Side-chain changes in a minibinder against a Maritimibacter protein

The target was a putative transcriptional regulator from Maritimibacter, possibly a single domain of it.

Target sequence: MDHAGKVAGNITRDLFDAAEIGADWTNRLVDCLCQFLNYAMPLVTPPEAPDARLAAAMAMARDRLDDPDLRLNDLAQAAGISARNLNALFAHTGQTPMRWLMNERLAAVARDLADDSAATGTPRQISNIAEARGFRDPAHLSTAFRLRFGMSPREYRAQRQARCQHPQDFPRTGP

Starting binder sequence: SEEENDRLLELAMAAFKAEGVSKERLQDAYFQAMFEAGEEGADLSSEERMARVYAKLMGKPPRSKKELMEFLEEAERR

Predicted complex (target, then binder):
């Protein structure tokens, strides 16, 4: 979501995709409610719910994106349930756990590439980004990224740099 | 090489689209094949990766590198 930055804060986009992304919308809402309750601090600790189990699996996966050997059983263990039950929870999101995980890795790579486009200095090597996000080699990243975004990571970074339209005349500061 | 991977992927997208395979199904097959290769500790070439993708989508491995390449290149030759 291009939340506040887009202002189009176009809640209707998410609602009008409801048939396909209704489960995704619900998961986002639960995450927001959990964060709000944590800020309120005087609230009763909520009982463990299926959405909390899904959130635990997702949080663990995000902390271990650099691990190329992360498996379905690892996500299930983080959620405190069997792999079968984890698959059922993910069905509400419209994705399998492994597709979700790969999409999370690819989204992190896209953010890394966008950060490099905006930064002064030499952009990171694609191979280093691949390793940092759990890809065994740059060719694996390139193929997966092109399948997801329709272009290579290098092309994506170049496109983002052109959109930036801010020449970087400052001395290099490193990555 | 990355150029070889890009070429094979472009061929695969066209060939499997001609077979009625959605982009999502191709993506799932690729992710699953690469996850399995990682569990095996296999260091696959671009062609070996695509052969595994072919096997998952077609139900059997290609009989040879030549059969794989003929399949991949067929859609481009319209």
């Amino acid at each position: 979501m291009d939340h506040a930055g887009k202002v189009a804060g176009n809640i209707t986009r998410d609602l009008f995709d409801a048939a396909e992304i209704g489960a995704d919308w619900t998961n986002r809402l639960v995450d927001c409610l959990c964060q709000f309750l944590n800020y309120a601090m005087p609230l009763v600790t909520p009982p463990e719910a299926p959405d909390a189990r899904l959130a635990a699996a997702m949080a663990m996966a995000r902390d271990r994106l650099d691990d190329p050997d992360l498996r379905l059983n690892d996500l299930a263990q983080a959620a405190g349930i069997s792999a079968r039950n984890l698959n059922a929870l993910f069905a509400h999101t419209g994705q399998t756990p492994m597709r979700w995980l790969m999409n999370e890795r690819l989204a992190a790579v896209a953010r890394d590439l966008a950060d490099d486009s905006a930064a002064t200095g030499t952009p990171r090597q694609i191979s280093n980004i691949a390793e940092a996000r759990g890809f065994r080699d740059p060719a694996h990243l390139s193929t997966a990224f092109r399948l997801r975004f329709g272009m290579s990571p290098r092309e994506y970074r170049a496109q983002r740099q052109a959109r930036c339209q801010h020449p970087q005349d400052f001395p290099r500061t490193g990555p | 090489s990355e150029e070889e991977n890009d070429r094979l992927l472009e061929l695969a997208m066209a060939a499997f689209k001609a077979e009625g395979v959605s982009k999502e199904r191709l993506q799932d097959a690729y992710f699953q094949a690469m996850f399995e290769a990682g569990e095996e500790g296999a260091d696959l070439s671009s062609e070996e990766r695509m052969a595994r993708v072919y096997a998952k989508l077609m139900g059997k491995p290609p009989r040879s590198k030549k059969e794989l390449m003929e399949f991949l290149e067929e859609a481009e030759r319209r």

All structures were computed, and each mutation's effect was inferred from a prediction model's rating of the interface rather than measured.

The first variant introduced Asp28Lys into helix 2 of the starting binder, which served as the initial reference. Predicted affinity fell sharply. Asp28 had formed a salt bridge with target Arg99, and with lysine there the model could no longer place the binder reliably. The reversal of charge probably turned an attraction into a repulsion.

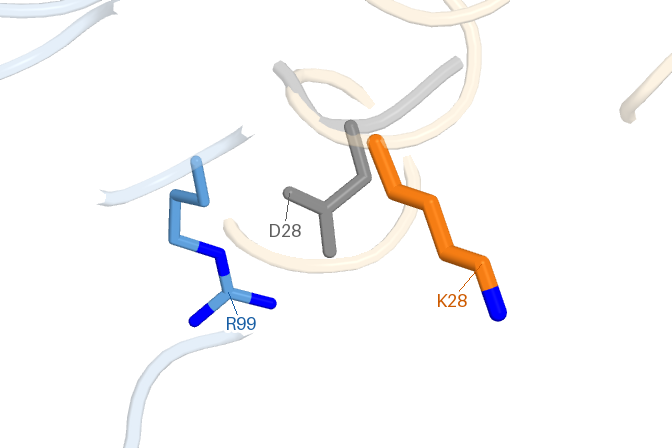
Asp28Lys is overlaid on the reference pose beside target Arg99, with the old side chain in gray, the new one in orange and the target in blue. Here and below, any dashes link polar atoms that lie close in one sampled model; the discussion ignores those that don't recur across predictions.

Asp28Gln, at the same position, also gave a much poorer predicted binder with an uncertain pose. Glutamine is polar but neutral, so it should neither repel target Arg99 nor form a salt bridge with it. This suggested that the short, negatively charged side chain was valuable in itself.

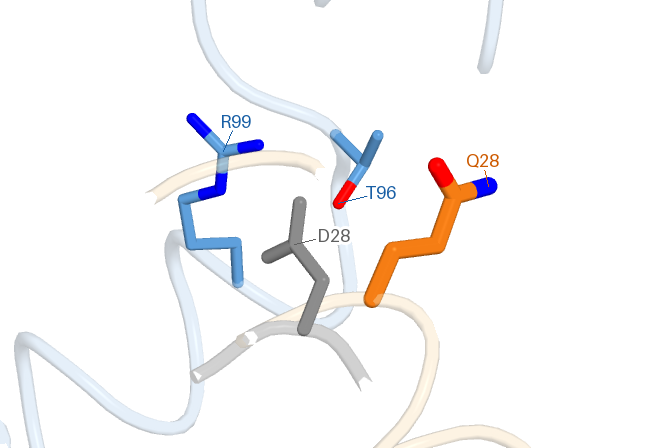
Asp28Gln is overlaid on the reference pose, with target Thr96 and Arg99.

The next variant carried Tyr30Glu, also in helix 2, and was far less likely to bind, by the model. The tyrosine had rested against His140, Thr143, Ala144 and Leu147 along one face of a target helix, whereas the variant had no dependable placement. Glutamate lacks the broad surface of a ring, and burying its charge beside alanine and leucine would probably be costly.

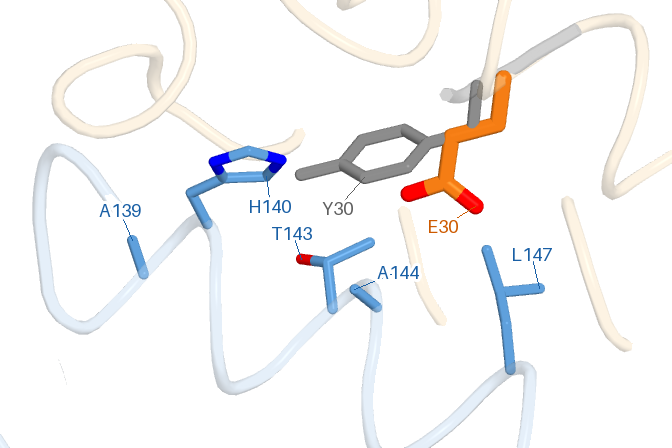
Tyr30Glu is shown on the reference pose among target Ala139, His140, Thr143, Ala144 and Leu147.

Asp28Ser and Met34Ile were then combined in helix 2, and the result was markedly inferior by the score. In the reference, Asp28 paired with target Arg99 and Met34 lay against target His140; the variant could not be positioned with confidence. Loss of the carboxylate may have sufficed, given the earlier mutations at position 28, so the effect of the branched isoleucine remained unknown.

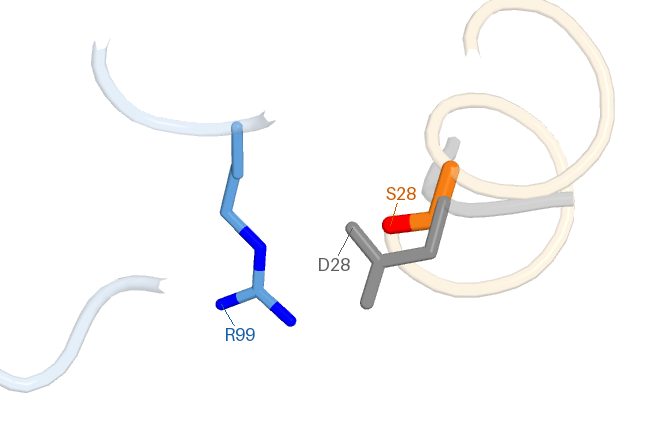
Asp28Ser is overlaid on the reference pose next to target Arg99.

With Phe35Asp, further along helix 2, predicted affinity rose. Phenylalanine had contacted target Arg71 and Met98, and aspartate retained the Met98 contact. Elsewhere, binder Tyr30 gained a hydrogen bond to target His140, although binder Glu39 came close to the similarly charged target Asp69. A small acid may have suited the neighbourhood of the positive Arg71 better than a hydrophobic ring, though no salt bridge appeared in this structure. The variant became the reference.

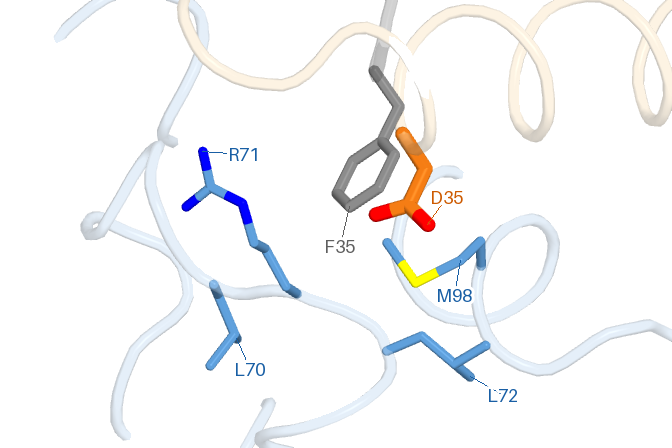
Phe35Asp is shown with target Leu70, Arg71, Leu72 and Met98.

Phe31Tyr added a hydroxyl to a ring in helix 2 and produced a better predicted binder. Both rings lay against target Arg99, Met102 and Ala144, and the only other change was the loss of a hydrogen bond between binder Asp6 and target Ser142. The contacts therefore did not explain the gain, although tyrosine is generally well suited to sites that mix polar and nonpolar groups. The mutation was carried forward with Asp35.

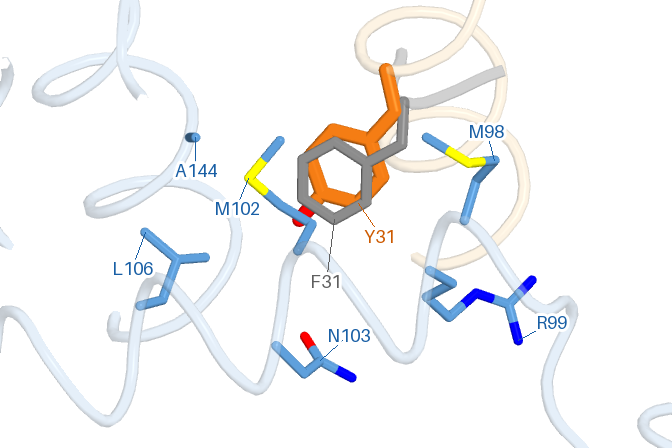
Phe31Tyr is shown among target Met98, Arg99, Met102, Asn103, Leu106 and Ala144.

A variant with Glu2Gln and Leu9Ala, both in helix 1, was expected to be a stronger binder than the reference. Glu2 had formed a salt bridge with target Arg154, whereas glutamine had no persistent partner. Leu9 had been seated against target Thr143, Arg146 and Leu147, and alanine only grazed the first two. Meanwhile, binder Asn5 gained contact with target Ala139, and binder Glu10 and Met13 with target Arg146. Binder Asp6 lost its salt bridge to that arginine, and binder Gln27 its hydrogen bond to the backbone of target Leu147. The smaller residue may have let helix 1 settle differently, but this comparison could not divide the credit. Both mutations entered the reference.

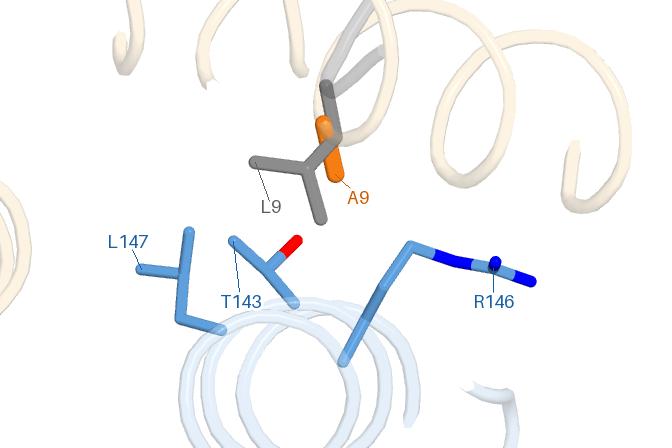
Leu9Ala is shown facing target Thr143, Arg146 and Leu147.

When Lys23Met in helix 2 was paired with Arg49Lys in helix 4, predicted affinity dropped steeply. Lys23 had lain against target Arg148 and hydrogen-bonded to its backbone, while Arg49 had formed a salt bridge with target Asp137. Neither replacement held a lasting contact, and the binder shifted on the target. Methionine cannot donate that hydrogen bond, and lysine keeps arginine's charge without its reach or forked head, so either loss could have been responsible.

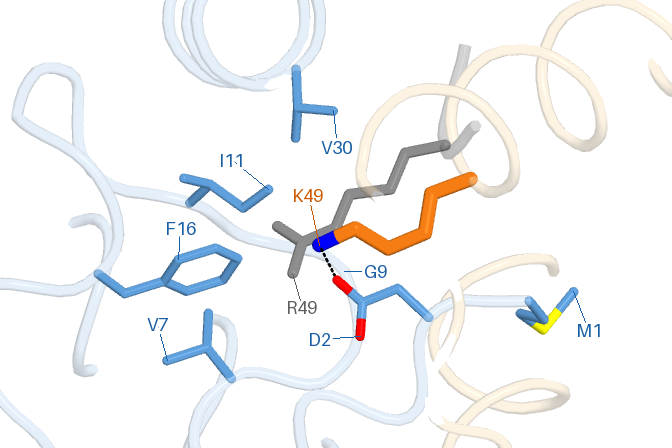
Arg49Lys is shown with the earlier binder laid onto the new pose, near target residues including Met1, Asp2, Val7 and Phe16.

Gln2Glu in helix 1, together with Asp43Lys in helix 3, left predicted affinity essentially unchanged. The restored glutamate recovered its salt bridge with target Arg154, while neither residue at position 43 engaged the target consistently. The extra ion pair brought no net advantage in this combination, and the reference was retained.

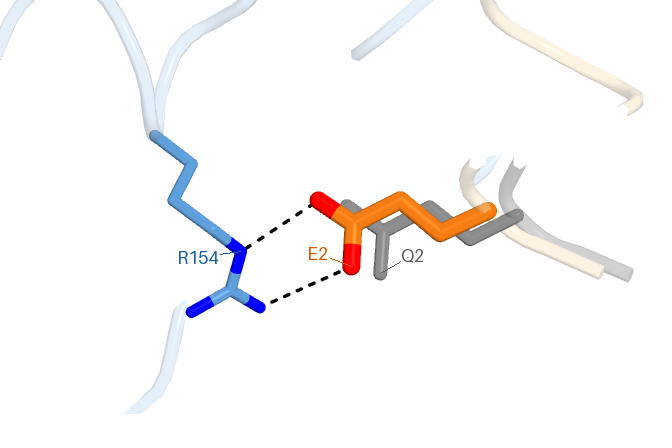
Gln2Glu is shown with target Arg154.

Ala9His in helix 1 and Glu39Gln in helix 3 together made a far poorer predicted binder. Histidine reached target Arg146 and Leu147, but binder Met13 lost contact with both, and binder Glu10 no longer rested against Arg146. Residue 39 moved from target Arg136 to target Arg71 and shed the charge that had been near target Asp69. Neither that relief nor the return of binder Gln27's hydrogen bond to the target backbone compensated. The bulky histidine may have displaced its neighbours, although a cost from Glu39Gln could not be excluded.

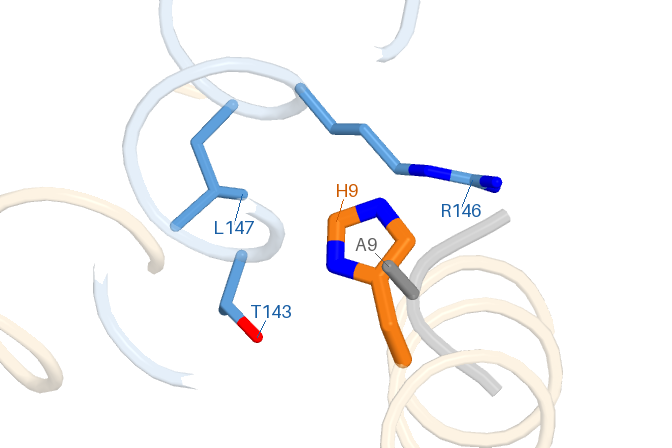
Ala9His is shown beside target Thr143, Arg146 and Leu147.

The variant combining Tyr30Met with Glu47Asp was much less likely to bind, according to the model, and its pose was unresolved. Glu47, in helix 4, had no regular target partner. Tyr30 had covered target His140, Thr143, Ala144 and Leu147 and hydrogen-bonded to both the side chain and backbone of His140. Its replacement was thus the likelier cause, since methionine offers hydrophobic surface but neither a flat ring nor a hydroxyl.

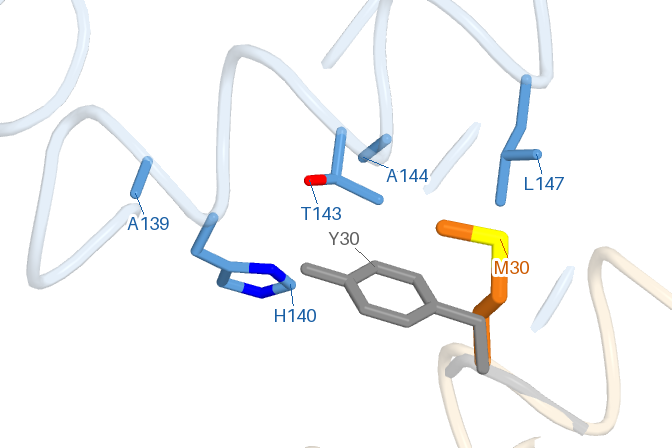
Tyr30Met is overlaid on the reference pose with target Ala139, His140, Thr143, Ala144 and Leu147.

Gln2Glu was next made alone and was inferior by the score. The salt bridge to target Arg154 returned, as did the hydrogen bond from binder Gln27 to the backbone of target Leu147, but binder Tyr31 lost contact with target Ala144. Surface ion pairs compete with water and may be worth less than close ring packing. The result favored glutamine, though the preference had not been apparent alongside Asp43Lys.

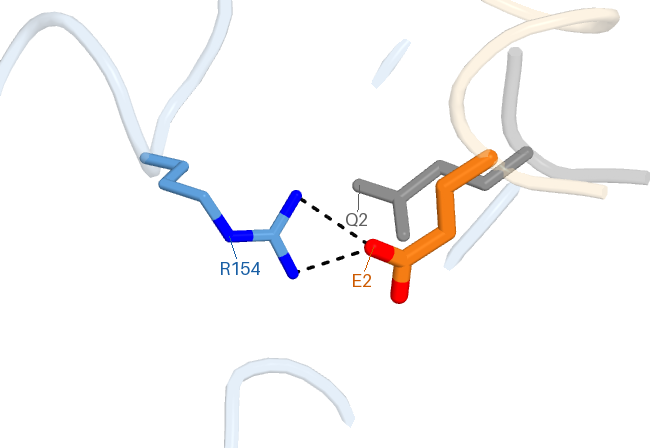
The Gln2Glu mutation is drawn beside target Arg154.

Asp6Ala, in helix 1, lowered predicted affinity greatly and left the binder without a reliable placement. The aspartate had only brushed target Ser142, Arg146 and Ser152, so its direct contacts did not account for so large an effect. Its negative charge may have complemented Arg146 even without a close salt bridge.

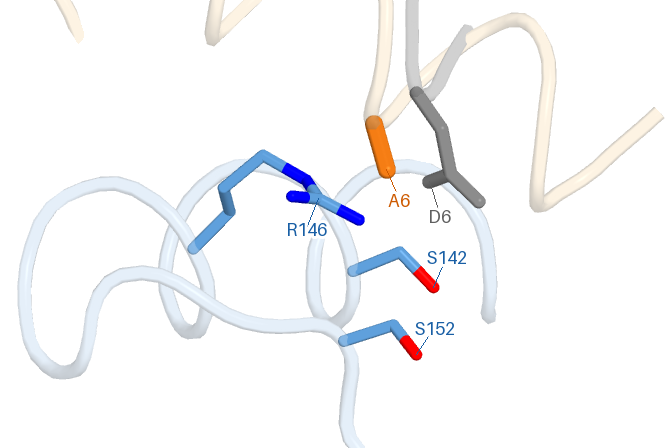
Asp6Ala is overlaid on the reference pose near target Ser142, Arg146 and Ser152.

With Ala9Lys, one turn along the same helix, the design was expected to be a much weaker binder. Alanine had made only glancing contact with target Thr143 and Arg146, and no trustworthy complex emerged for lysine. A long, positive side chain probably crowded this site and repelled the arginine.

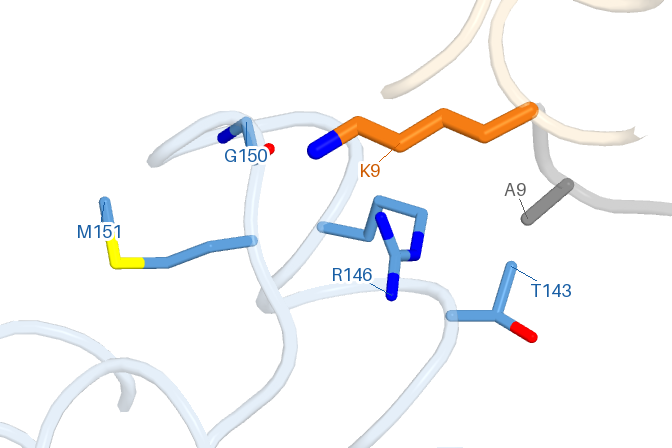
Ala9Lys is shown on the reference pose with target Thr143, Arg146, Gly150 and Met151.

Tyr31Phe restored the original ring in helix 2, and predicted affinity fell by a wide margin. Tyrosine had contacted target Met98, Arg99, Met102 and Ala144, of which phenylalanine kept only Met102. Binder Asp6 regained its hydrogen bond to target Ser142 without offsetting the loss. The exchange had now favored tyrosine in both directions, perhaps because the hydroxyl helped to seat the ring, although no hydrogen bond from it to the target was seen.

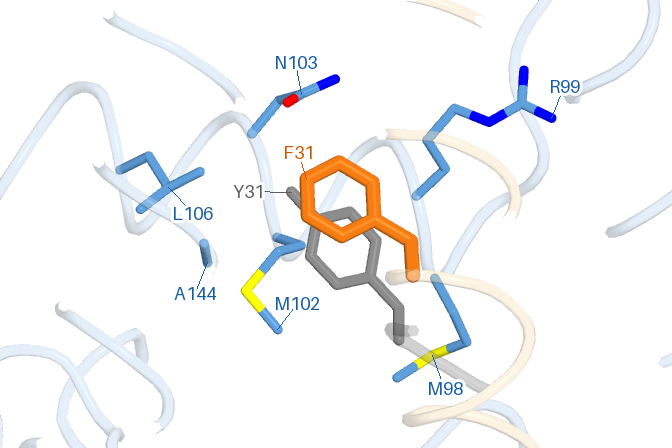
Tyr31Phe is shown among target Met98, Arg99, Met102, Asn103, Leu106 and Ala144.

Asp6Leu in helix 1 and Arg49Tyr in helix 4 yielded a variant that was greatly inferior by the score, and the model settled on no convincing pose. Leucine removed the negative charge near target Arg146, while tyrosine removed the positive partner of target Asp137. Both losses were plausible causes, consistent with earlier variants at these positions, but their shares could not be separated.

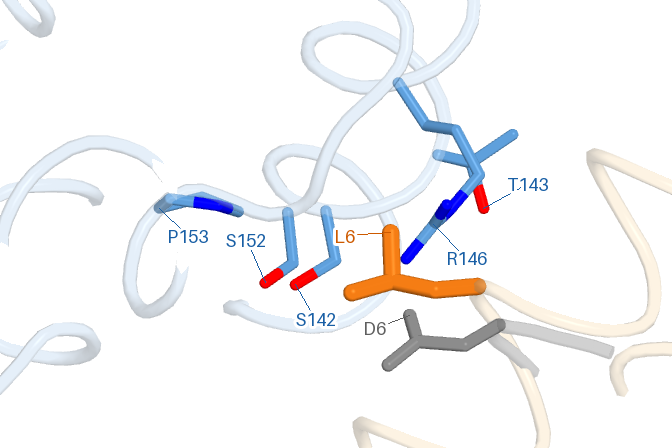
Asp6Leu is overlaid on the reference pose with target Ser142, Thr143, Arg146, Ser152 and Pro153.

Asp43Lys on its own was about as likely to bind as the reference, by the model. Neither side chain maintained contact with the target from this site in helix 3, which probably explained why a charge reversal was tolerated. The mutation was not adopted.

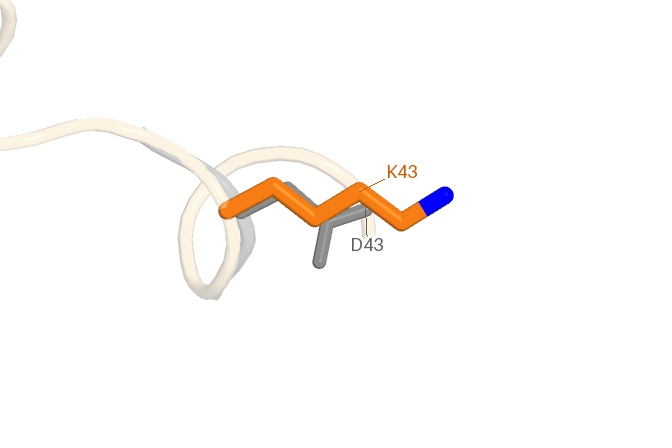
Asp43Lys is shown with no target residue near enough to be drawn.

The best design overall carried Glu2Gln, Leu9Ala, Phe31Tyr and Phe35Asp. It was a far better predicted binder than the starting design, and its interface was modelled with confidence.

Final binder sequence: SQEENDRLAELAMAAFKAEGVSKERLQDAYYQAMDEAGEEGADLSSEERMARVYAKLMGKPPRSKKELMEFLEEAERR

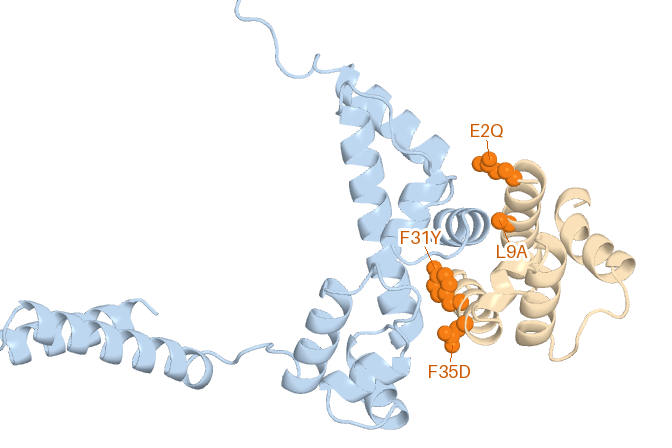
The final complex is shown with the target in pale blue, the binder in pale orange and the side chains that differ from the start as orange spheres.

Taken together, the predictions favored an interface carried by binder helix 2, with two tyrosines flanked by acids. Tyr30 covered the target helix from His140 to Leu147 and hydrogen-bonded to His140, while Tyr31 spanned target Met98, Arg99, Met102 and Ala144 and was preferred to phenylalanine. Asp28 paired with target Arg99, and every variant lacking it fared much worse. Aspartate was also preferred to phenylalanine at position 35, where it formed a salt bridge with target Arg71 in the final model.

In binder helix 1, the predictions favored aspartate at position 6, probably a small residue at position 9 that left Glu10 and Met13 room to reach target Arg146, and, less firmly, glutamine at position 2. They also supported keeping binder Lys23 against the backbone of target Arg148 and binder Arg49 against target Asp137, although these were altered only in double mutants. The changes to avoid, by the model, were removing the acids at positions 6 and 28, replacing either interface tyrosine, and placing a long or positive side chain at position 9. An added salt bridge or hydrogen bond did not by itself ensure higher predicted affinity, particularly when packing was lost elsewhere.